# Nanobody design review: a PIN domain nuclease from an Acidobacteriota bacterium

Target sequence: MKYLLDTSVFLWGVAAEERLNVMAQEVLTAASSELYLSVAGTWEIAIKFALGSLPLPKAPSEYIPYAQRLWSIQTLNITQEHALRAGELPAHHRDPFDRMIIAQALSERMTLLTADRVLQKYKVNLIYCGK

Starting nanobody (VHH), numbered sequentially rather than by an antibody scheme: QVQLVESGGGLVQPGGSLRLSCAASGIDISYHIVGWYRQAPGKQRELVARSLRKDRTVYADSVKGRFTISRDNDKSTVYLQMNSLKPEDTAVYYCNIVQVDREYLAFRDSWGQGTQVTVSS

Here is the predicted structure of the unmutated complex.
């Protein structure tokens, strides 16, 4: 099964998985799981680190590839189709990074892992990962 | 202090089997990611197998179906069962454990000194 991690699920999943519920932990450790991190999530982490609102022990250029290799998390690039679809989403959520990730999950037919209940308002396959 | 000691290497003929062991001290391996890497002369160290805890394992394509990673948490020991060995498997094999510091989202690698595996035709 193909799963797209939102930014917070990625960060918690690689380094603080106890903050995720049992279903999310089972997905992250299941042999059949194909895990993806969007470049939108990478971009959000890089911005927050540069602003000082997300402290990491290393720069994102070292941290993110290492964490992806450790957990075998693949990268999902952004296409023009993804970007156009993100603009067409209903206005349930304003965050452009989350809108891109939702559009990608729809376009690539992936199940979205998120800790944000607001995203359940979208017509996307979704697993809620919060406690 | 985390210490990793590999054993079980040696000389084996093609088609043979070996079981590598990695004894870990100073750590409860049940909570951590464990793995085996190898390095042949003149080559970069490469992943052989990784256990992401429960069911999720990762193998290099060159060893899939022949090698199996496992662990015994009670003995603090990580294993690599190597079957159908080929000359291309000749390398120093290193045990690796990754600890997570969840307060700072940090990772810390611990490595053993390595054990030589030689597959001689």
């Amino acid at each position: 099964m193909k799963y797209l991690l939102d930014t917070s699920v990625f960060l918690w999943g690689v380094a603080a998985e106890e903050r995720l519920n049992v279903m999310a932990q089972e997905v992250l450790t299941a042999a059949s799981s194909e895990l993806y991190l969007s470049v939108a999530g990478t971009w959000e982490i890089a911005i927050k680190f540069a602003l000082g609102s997300l402290p990491l022990p290393k720069a994102p250029s070292e941290y993110i590839p290492y964490a992806q290799r450790l957990w075998s998390i693949q990268t999902l690039n952004i296409t023009q189709e993804h970007a156009l679809r993100a603009g067409e989403l209903p206005a349930h959520h304003r965050d452009p990074f989350d809108r891109m990730i939702i559009a990608q999950a729809l376009s690539e037919r992936m199940t979205l892992l998120t800790a944000d209940r607001v995203l359940q308002k979208y017509k996307v396959n979704l697993i809620y990962c919060g406690k | 202090q985390v210490q990793l000691v590999e054993s079980g290497g040696g000389l084996v003929q093609p088609g043979g089997s070996l079981r590598l062991s990695c004894a870990a001290s100073g750590i409860d391996i049940s909570y951590h990611i464990v793995g085996w890497y190898r390095q042949a002369p003149g080559k970069q160290r490469e992943l052989v197998a990784r256990s992401l805890r429960k069911d999720r394992t990762v193998y290099a394509d060159s060893v899939k179906g022949r090698f199996t990673i496992s662990r015994d948490n009670d003995k603090s020991t990580v294993y690599l069962q190597m079957n159908s060995l080929k000359p291309e498997d000749t390398a120093v094999y290193y045990c690796n454990i990754v600890q997570v510091d969840r307060e700072y989202l940090a990772f810390r690698d611990s490595w053993g000194q390595g054990t030589q595996v030689t597959v001689s035709s």

All structures and binding calls here are predictions from modeled interfaces, not measurements.

## CDR2 and its CDR3 partners

If the starting binder takes on p.Arg53Ser, p.Asp55Met, p.Val58Tyr and p.Asp109Val, its engagement with the target will likely be severely impaired. The candidate cannot be placed reliably. In the baseline, binder Arg53 forms a salt bridge with target Glu17 and binder Asp109 hydrogen-bonds to target Tyr66, while the other swapped residues only graze the surface. Serine lacks the charge and valine cannot make that hydrogen bond, but no single swap can be blamed.

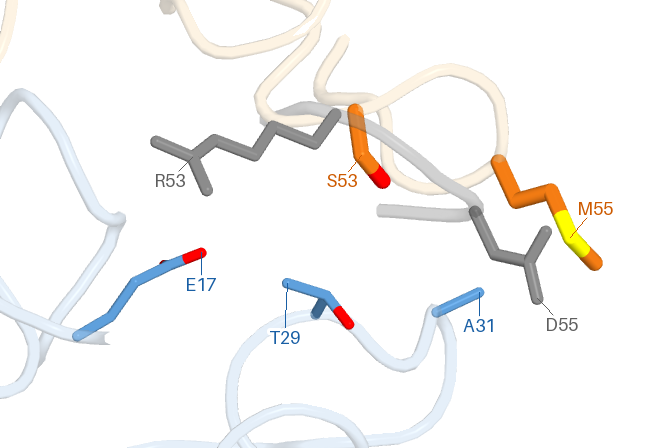
Swaps p.Arg53Ser and p.Asp55Met, overlaid on the baseline pose near target Glu17, Thr29 and Ala31, with old side chains gray, new ones orange and target residues blue. Dashes in these pictures mark polar contacts in a single prediction; a bond that most other predictions lack is treated as absent in the text.

A candidate combining p.Leu52Tyr, p.Arg53Ser, p.Arg56Tyr and p.Val100Thr is evaluated, and the predicted effect on binding is strongly unfavorable. No dependable pose emerges. Baseline Arg56 hydrogen-bonds to the target backbone at Leu28, Trp71 and Ser72, a network tyrosine is unlikely to reproduce. The candidate also gives up the salt bridge and puts polar groups where binder Leu52 and Val100 meet target Trp71 and Ala15, so the cause stays open.

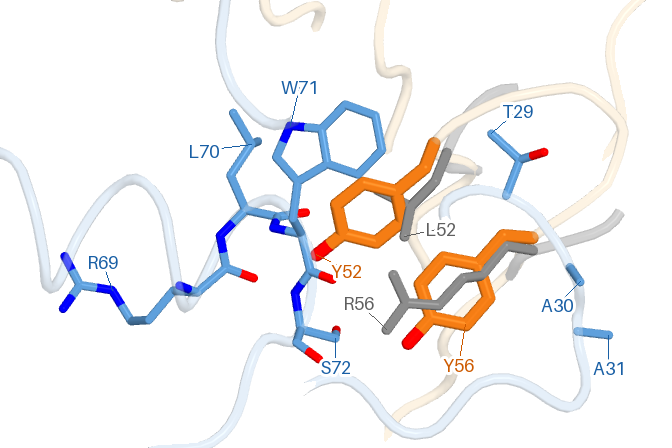
Swaps p.Arg56Tyr and p.Leu52Tyr, overlaid on the baseline pose near target Thr29, Leu70, Trp71 and Ser72.

## Around target Ala15, Glu18 and Trp71

Note on p.Arg102Leu: predicted binding goes down sharply. In CDR3, baseline Arg102 rests against target Ala16 and Glu18 and pairs with the glutamate's charge. With leucine, the complex becomes too uncertain to read. A plausible inference is that a purely nonpolar side chain leaves that carboxylate without a partner.

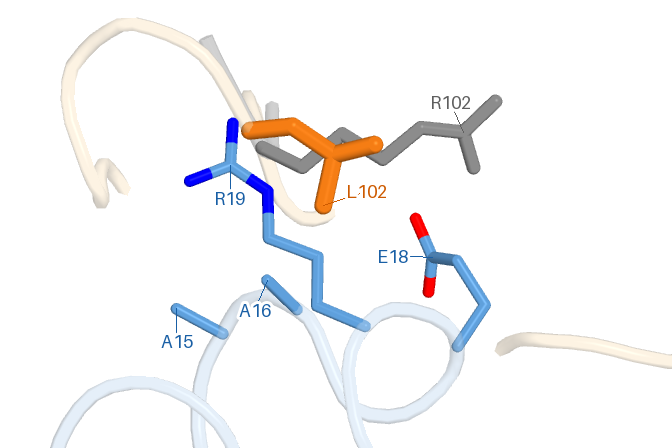
Swap p.Arg102Leu beside target Ala16, Glu18 and Arg19.

The next candidate is p.Leu105Phe, and its predicted affinity for the target worsens. Binder Leu105 touches target Ala15 and makes a backbone hydrogen bond to target Tyr63. Phenylalanine keeps both and also reaches target Leu11 and Trp12, but binder Phe107 loses its contact with Ala15. The larger ring may gain its contacts at the expense of its neighbor's fit.

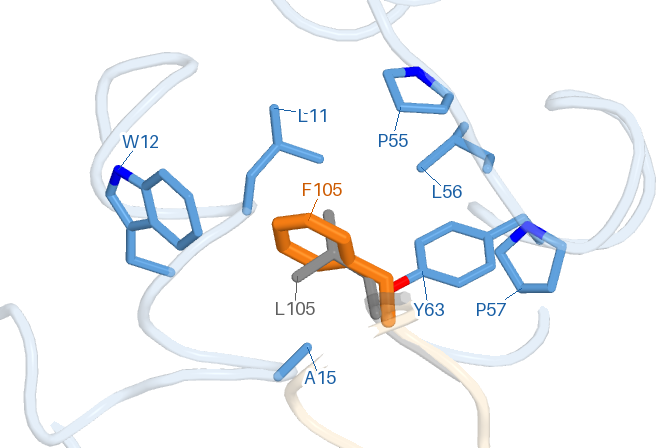
Swap p.Leu105Phe among target Leu11, Trp12, Ala15 and Tyr63.

What p.Leu52Ser does is greatly reduce predicted binding. Baseline Leu52, in CDR2, lies against target Trp71, and the serine candidate finds no convincing placement. The indole ring probably needs nonpolar cover that a short hydroxyl side chain cannot supply.

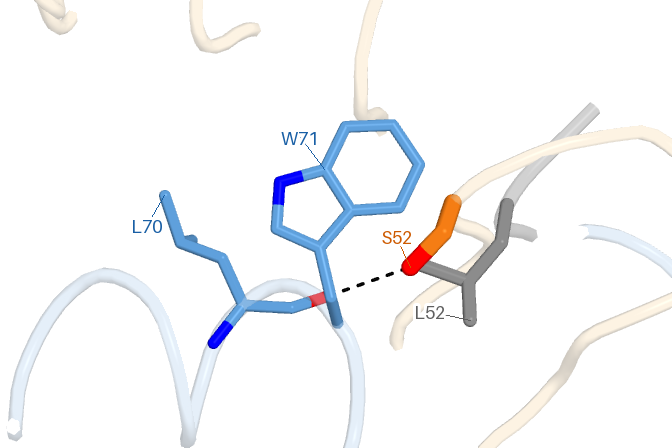
Swap p.Leu52Ser next to target Leu70 and Trp71.

If the binder takes on p.Val100Trp, its engagement will likely be much weaker. Baseline Val100 sits against target Ala15, and with tryptophan the binding mode is unresolved. Both residues are hydrophobic, so size is the likelier problem: there may be little room between CDR3 and the target helix.

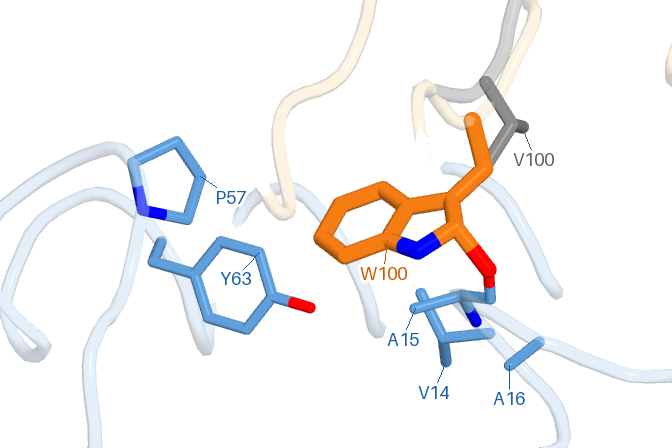
Swap p.Val100Trp near target Val14, Ala15, Ala16 and Tyr63.

When p.Arg102Ser is evaluated, the predicted effect on binding is strongly favorable. Binder Ser102 keeps the contact with target Ala16, trades the salt bridge for a hydrogen bond to target Glu18, and adds a backbone hydrogen bond to target Arg19. Taken with the leucine result, this suggests the site needs a polar partner but not a charge. A short one may let the loop settle closer. This candidate becomes the baseline.

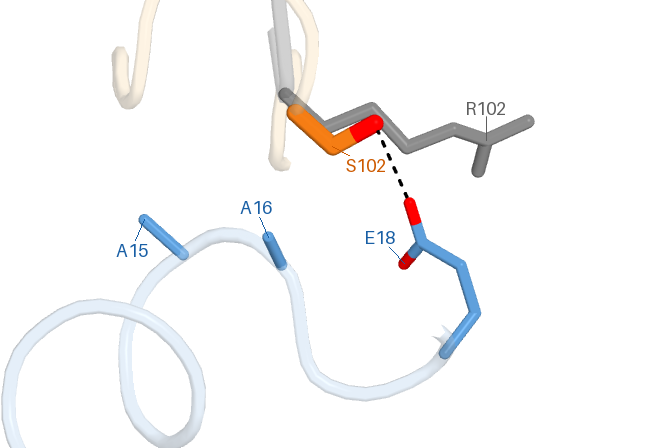
Swap p.Arg102Ser beside target Ala15, Ala16 and Glu18.

## The Leu70 patch and the Thr29 edge

Note on p.Val98Ser: modeled binding falls a long way. Binder residue 98 touches target Leu70 both before and after, and binder Asp55 even gains contact with target Ala31, so the contacts alone do not explain the drop. Valine may shield the leucine better, or its branched side chain may steady the base of CDR3.

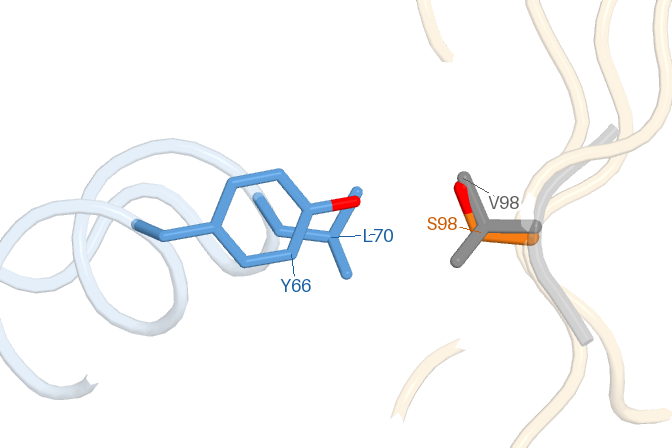
Swap p.Val98Ser near target Tyr66 and Leu70.

The next candidate carries p.Arg56Ser, p.Val98Thr, p.Leu105Asp and p.Phe107Ile, and its predicted affinity worsens greatly. It has no trustworthy pose. The swaps remove the long Arg56 side chain that reaches the target backbone, and put a charge where binder Leu105 meets target Ala15 and Leu56. They also alter binder Val98 and Phe107, which both cover target Leu70. Any of these could contribute.

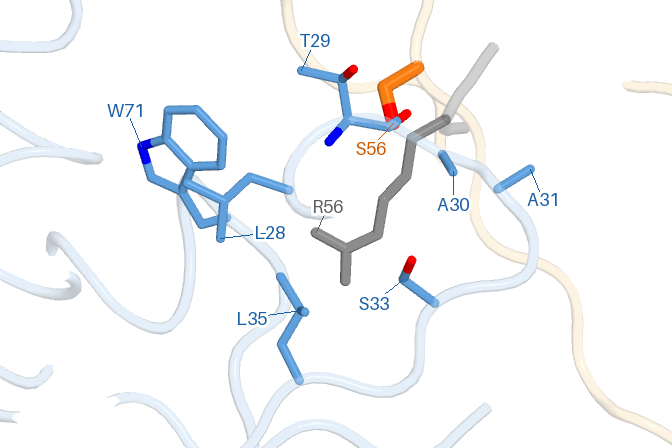
Swap p.Arg56Ser near target Leu28, Thr29, Leu35 and Trp71.

What p.Lys54Gly does is boost predicted binding. Binder Lys54 only brushes target Glu26 and Thr29, and glycine stays marginally in touch with Thr29. The new contacts appear next door, where binder Asp55 gains a backbone-to-backbone hydrogen bond with target Thr29 and leans on target Ala31. Glycine's conformational freedom may let the CDR2 turn lie closer. The baseline now carries p.Lys54Gly and p.Arg102Ser.

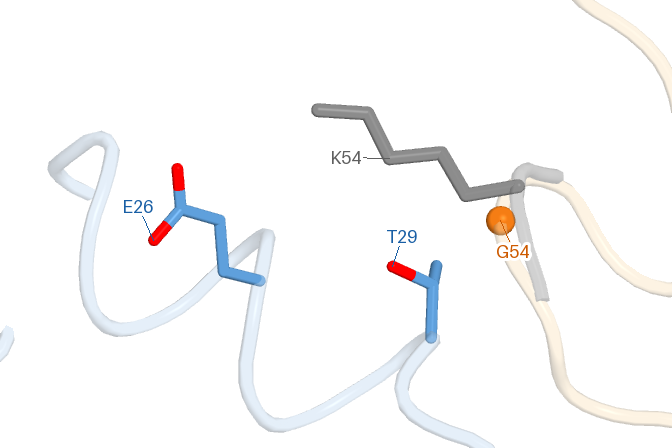
Swap p.Lys54Gly near target Glu26 and Thr29.

If the binder takes on p.Val58Ile, its engagement will likely be preserved at about the same level. Isoleucine turns a glancing contact with target Ser72 into real packing, while binder Asp55 loses its contact with target Ala31. The two changes may offset each other, and the baseline stays as it is.

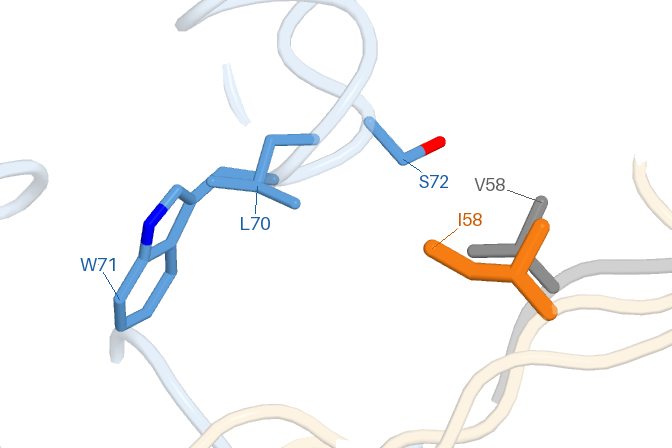
Swap p.Val58Ile beside target Leu70, Trp71 and Ser72.

On evaluation of p.Phe107Leu, the call on predicted binding is strongly unfavorable. Binder Phe107 spans target Val14, Ala15, Tyr63, Tyr66, Ala67 and Leu70, whereas leucine reaches only Tyr66, Ala67 and Leu70. CDR2 is affected too: binder Arg53 gains packing against target Glu17, but binder Arg56 loses its backbone bond to target Thr29 and its contacts with target Ala31 and Leu35. The broad ring seems to bridge the target helices and help set the whole pose.

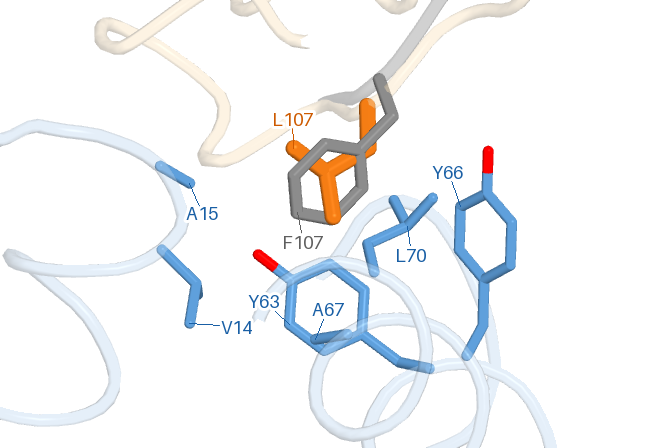
Swap p.Phe107Leu among target Val14, Ala15, Tyr63, Tyr66, Ala67 and Leu70.

## CDR2 from target Glu17 to Ser72

Note on p.Arg53Ser, this time alone: predicted binding goes down. The salt bridge to target Glu17 disappears, and serine scarcely reaches that residue or target Thr29. Binder Asp55 and Arg56 both lose contact with target Ala31. Unlike binder position 102, this position appears to benefit from arginine's length and charge.

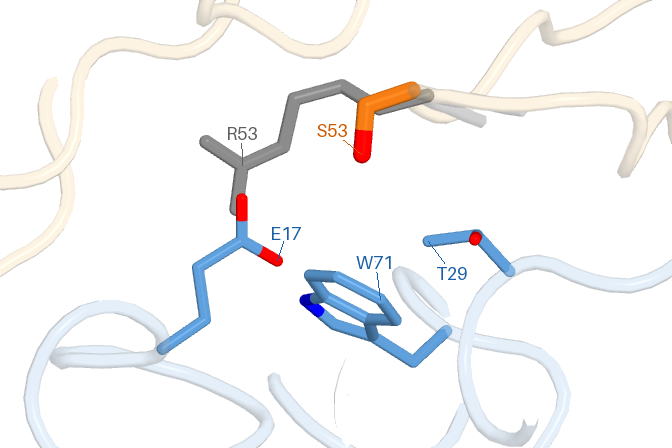
Swap p.Arg53Ser near target Glu17, Thr29 and Trp71.

The next candidate combines p.Leu52Pro, p.Asp55Thr, p.Val58Ile and p.Asp109Glu, and its predicted affinity improves. Binder Pro52 keeps nonpolar contact with target Trp71. Binder Thr55 retains the backbone pairing with target Thr29 and adds hydrogen bonds to the backbone of Thr29 and Ala31. Binder Ile58 meets target Ser72, and the longer Glu109 lies against target Tyr66 while keeping the hydrogen bond to it.

Nearby, binder Arg53 picks up contact with target Trp71 as binder Ile33 loses it. Binder Arg56 gains hydrogen bonds to the target backbone at Ala30 and Ser33, giving up its bond to Leu28 and its packing against Ala30. Only p.Val58Ile has been tested alone, with a neutral result, so the gain belongs to the group. All these swaps enter the baseline.

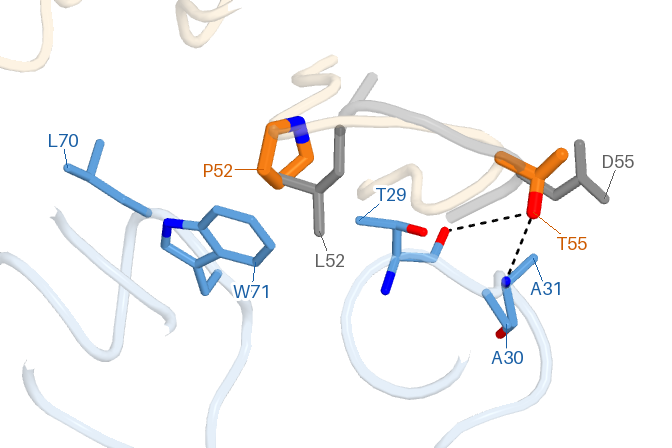
Swaps p.Asp55Thr and p.Leu52Pro near target Thr29, Ala31 and Trp71.

What p.Arg53Thr, p.Arg56Leu, p.Ser102Val and p.Glu109Trp do together is sharply reduce predicted binding. The candidate does not settle into a credible complex. The swaps remove the side-chain groups that engage target Glu17, Glu18, Tyr66 and the backbone around Ala30 and Trp71. Their individual costs cannot be separated, though earlier single swaps at binder positions 53 and 102 point the same way.

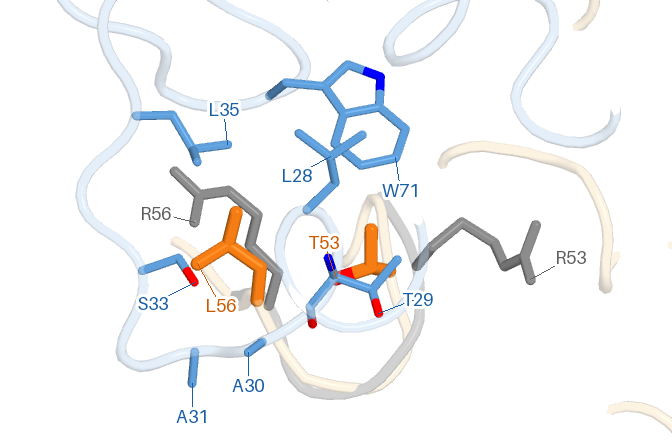
Swaps p.Arg56Leu and p.Arg53Thr, overlaid on the baseline pose near target Thr29, Ala30, Ser33 and Trp71.

If the binder takes on p.Arg50Phe, p.Arg53Gln, p.Thr55Met and p.Arg56Trp, its engagement will likely be heavily impaired. Its position on the target is uncertain. Baseline Arg50 hydrogen-bonds to the backbone of target Arg69, which a phenyl ring cannot do. The other swaps neutralize the partner of target Glu17 and add bulk where binder Thr55 and Arg56 bond to the target backbone. Lost polar contacts and crowding are both plausible causes.

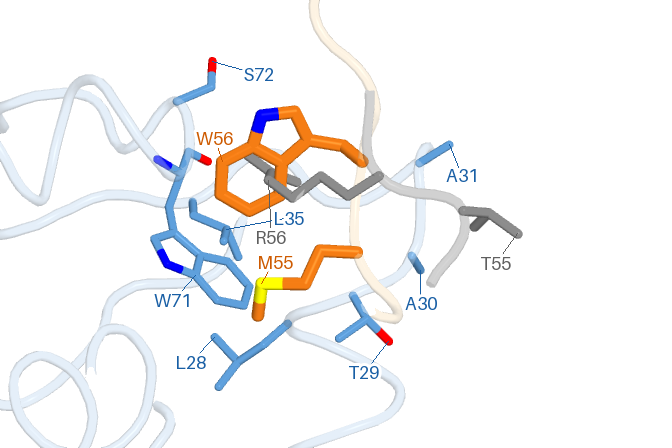
Swaps p.Arg56Trp and p.Thr55Met, overlaid on the baseline pose near target Thr29, Ala31, Trp71 and Ser72.

## The interface as a whole

The best design carries p.Leu52Pro, p.Lys54Gly, p.Asp55Thr, p.Val58Ile, p.Arg102Ser and p.Asp109Glu. It is predicted to bind far better than the starting nanobody, with a confidently modeled interface.

Final sequence: QVQLVESGGGLVQPGGSLRLSCAASGIDISYHIVGWYRQAPGKQRELVARSPRGTRTIYADSVKGRFTISRDNDKSTVYLQMNSLKPEDTAVYYCNIVQVDSEYLAFRESWGQGTQVTVSS

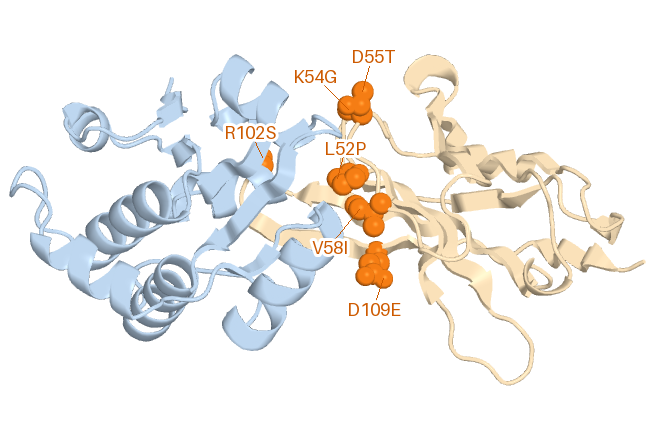
The final complex, with the target pale blue, the binder pale orange and side chains that differ from the start as orange spheres.

The predictions favor a closely fitted nonpolar center. On the binder, that means the ring of Phe107 across the target helices, Val98 against target Leu70, Val100 and Leu105 by target Ala15, and leucine or proline at 52 against target Trp71.

Around that center, they favor specific polar partners: binder Arg53 for target Glu17, a small serine at 102 for target Glu18, and glycine at 54 to ease the CDR2 turn. Binder Arg50, Thr55 and Arg56 bond to the target backbone and Glu109 to target Tyr66. These look worth keeping, although none is tested in isolation. Binder position 58 accepts valine or isoleucine.

The predictions argue against serine at binder positions 52, 53 and 98, larger aromatic residues at 100 and 105, and leucine at 102 or 107. Added contacts are not enough on this target, and each swap should also be judged by what it does to its neighbors.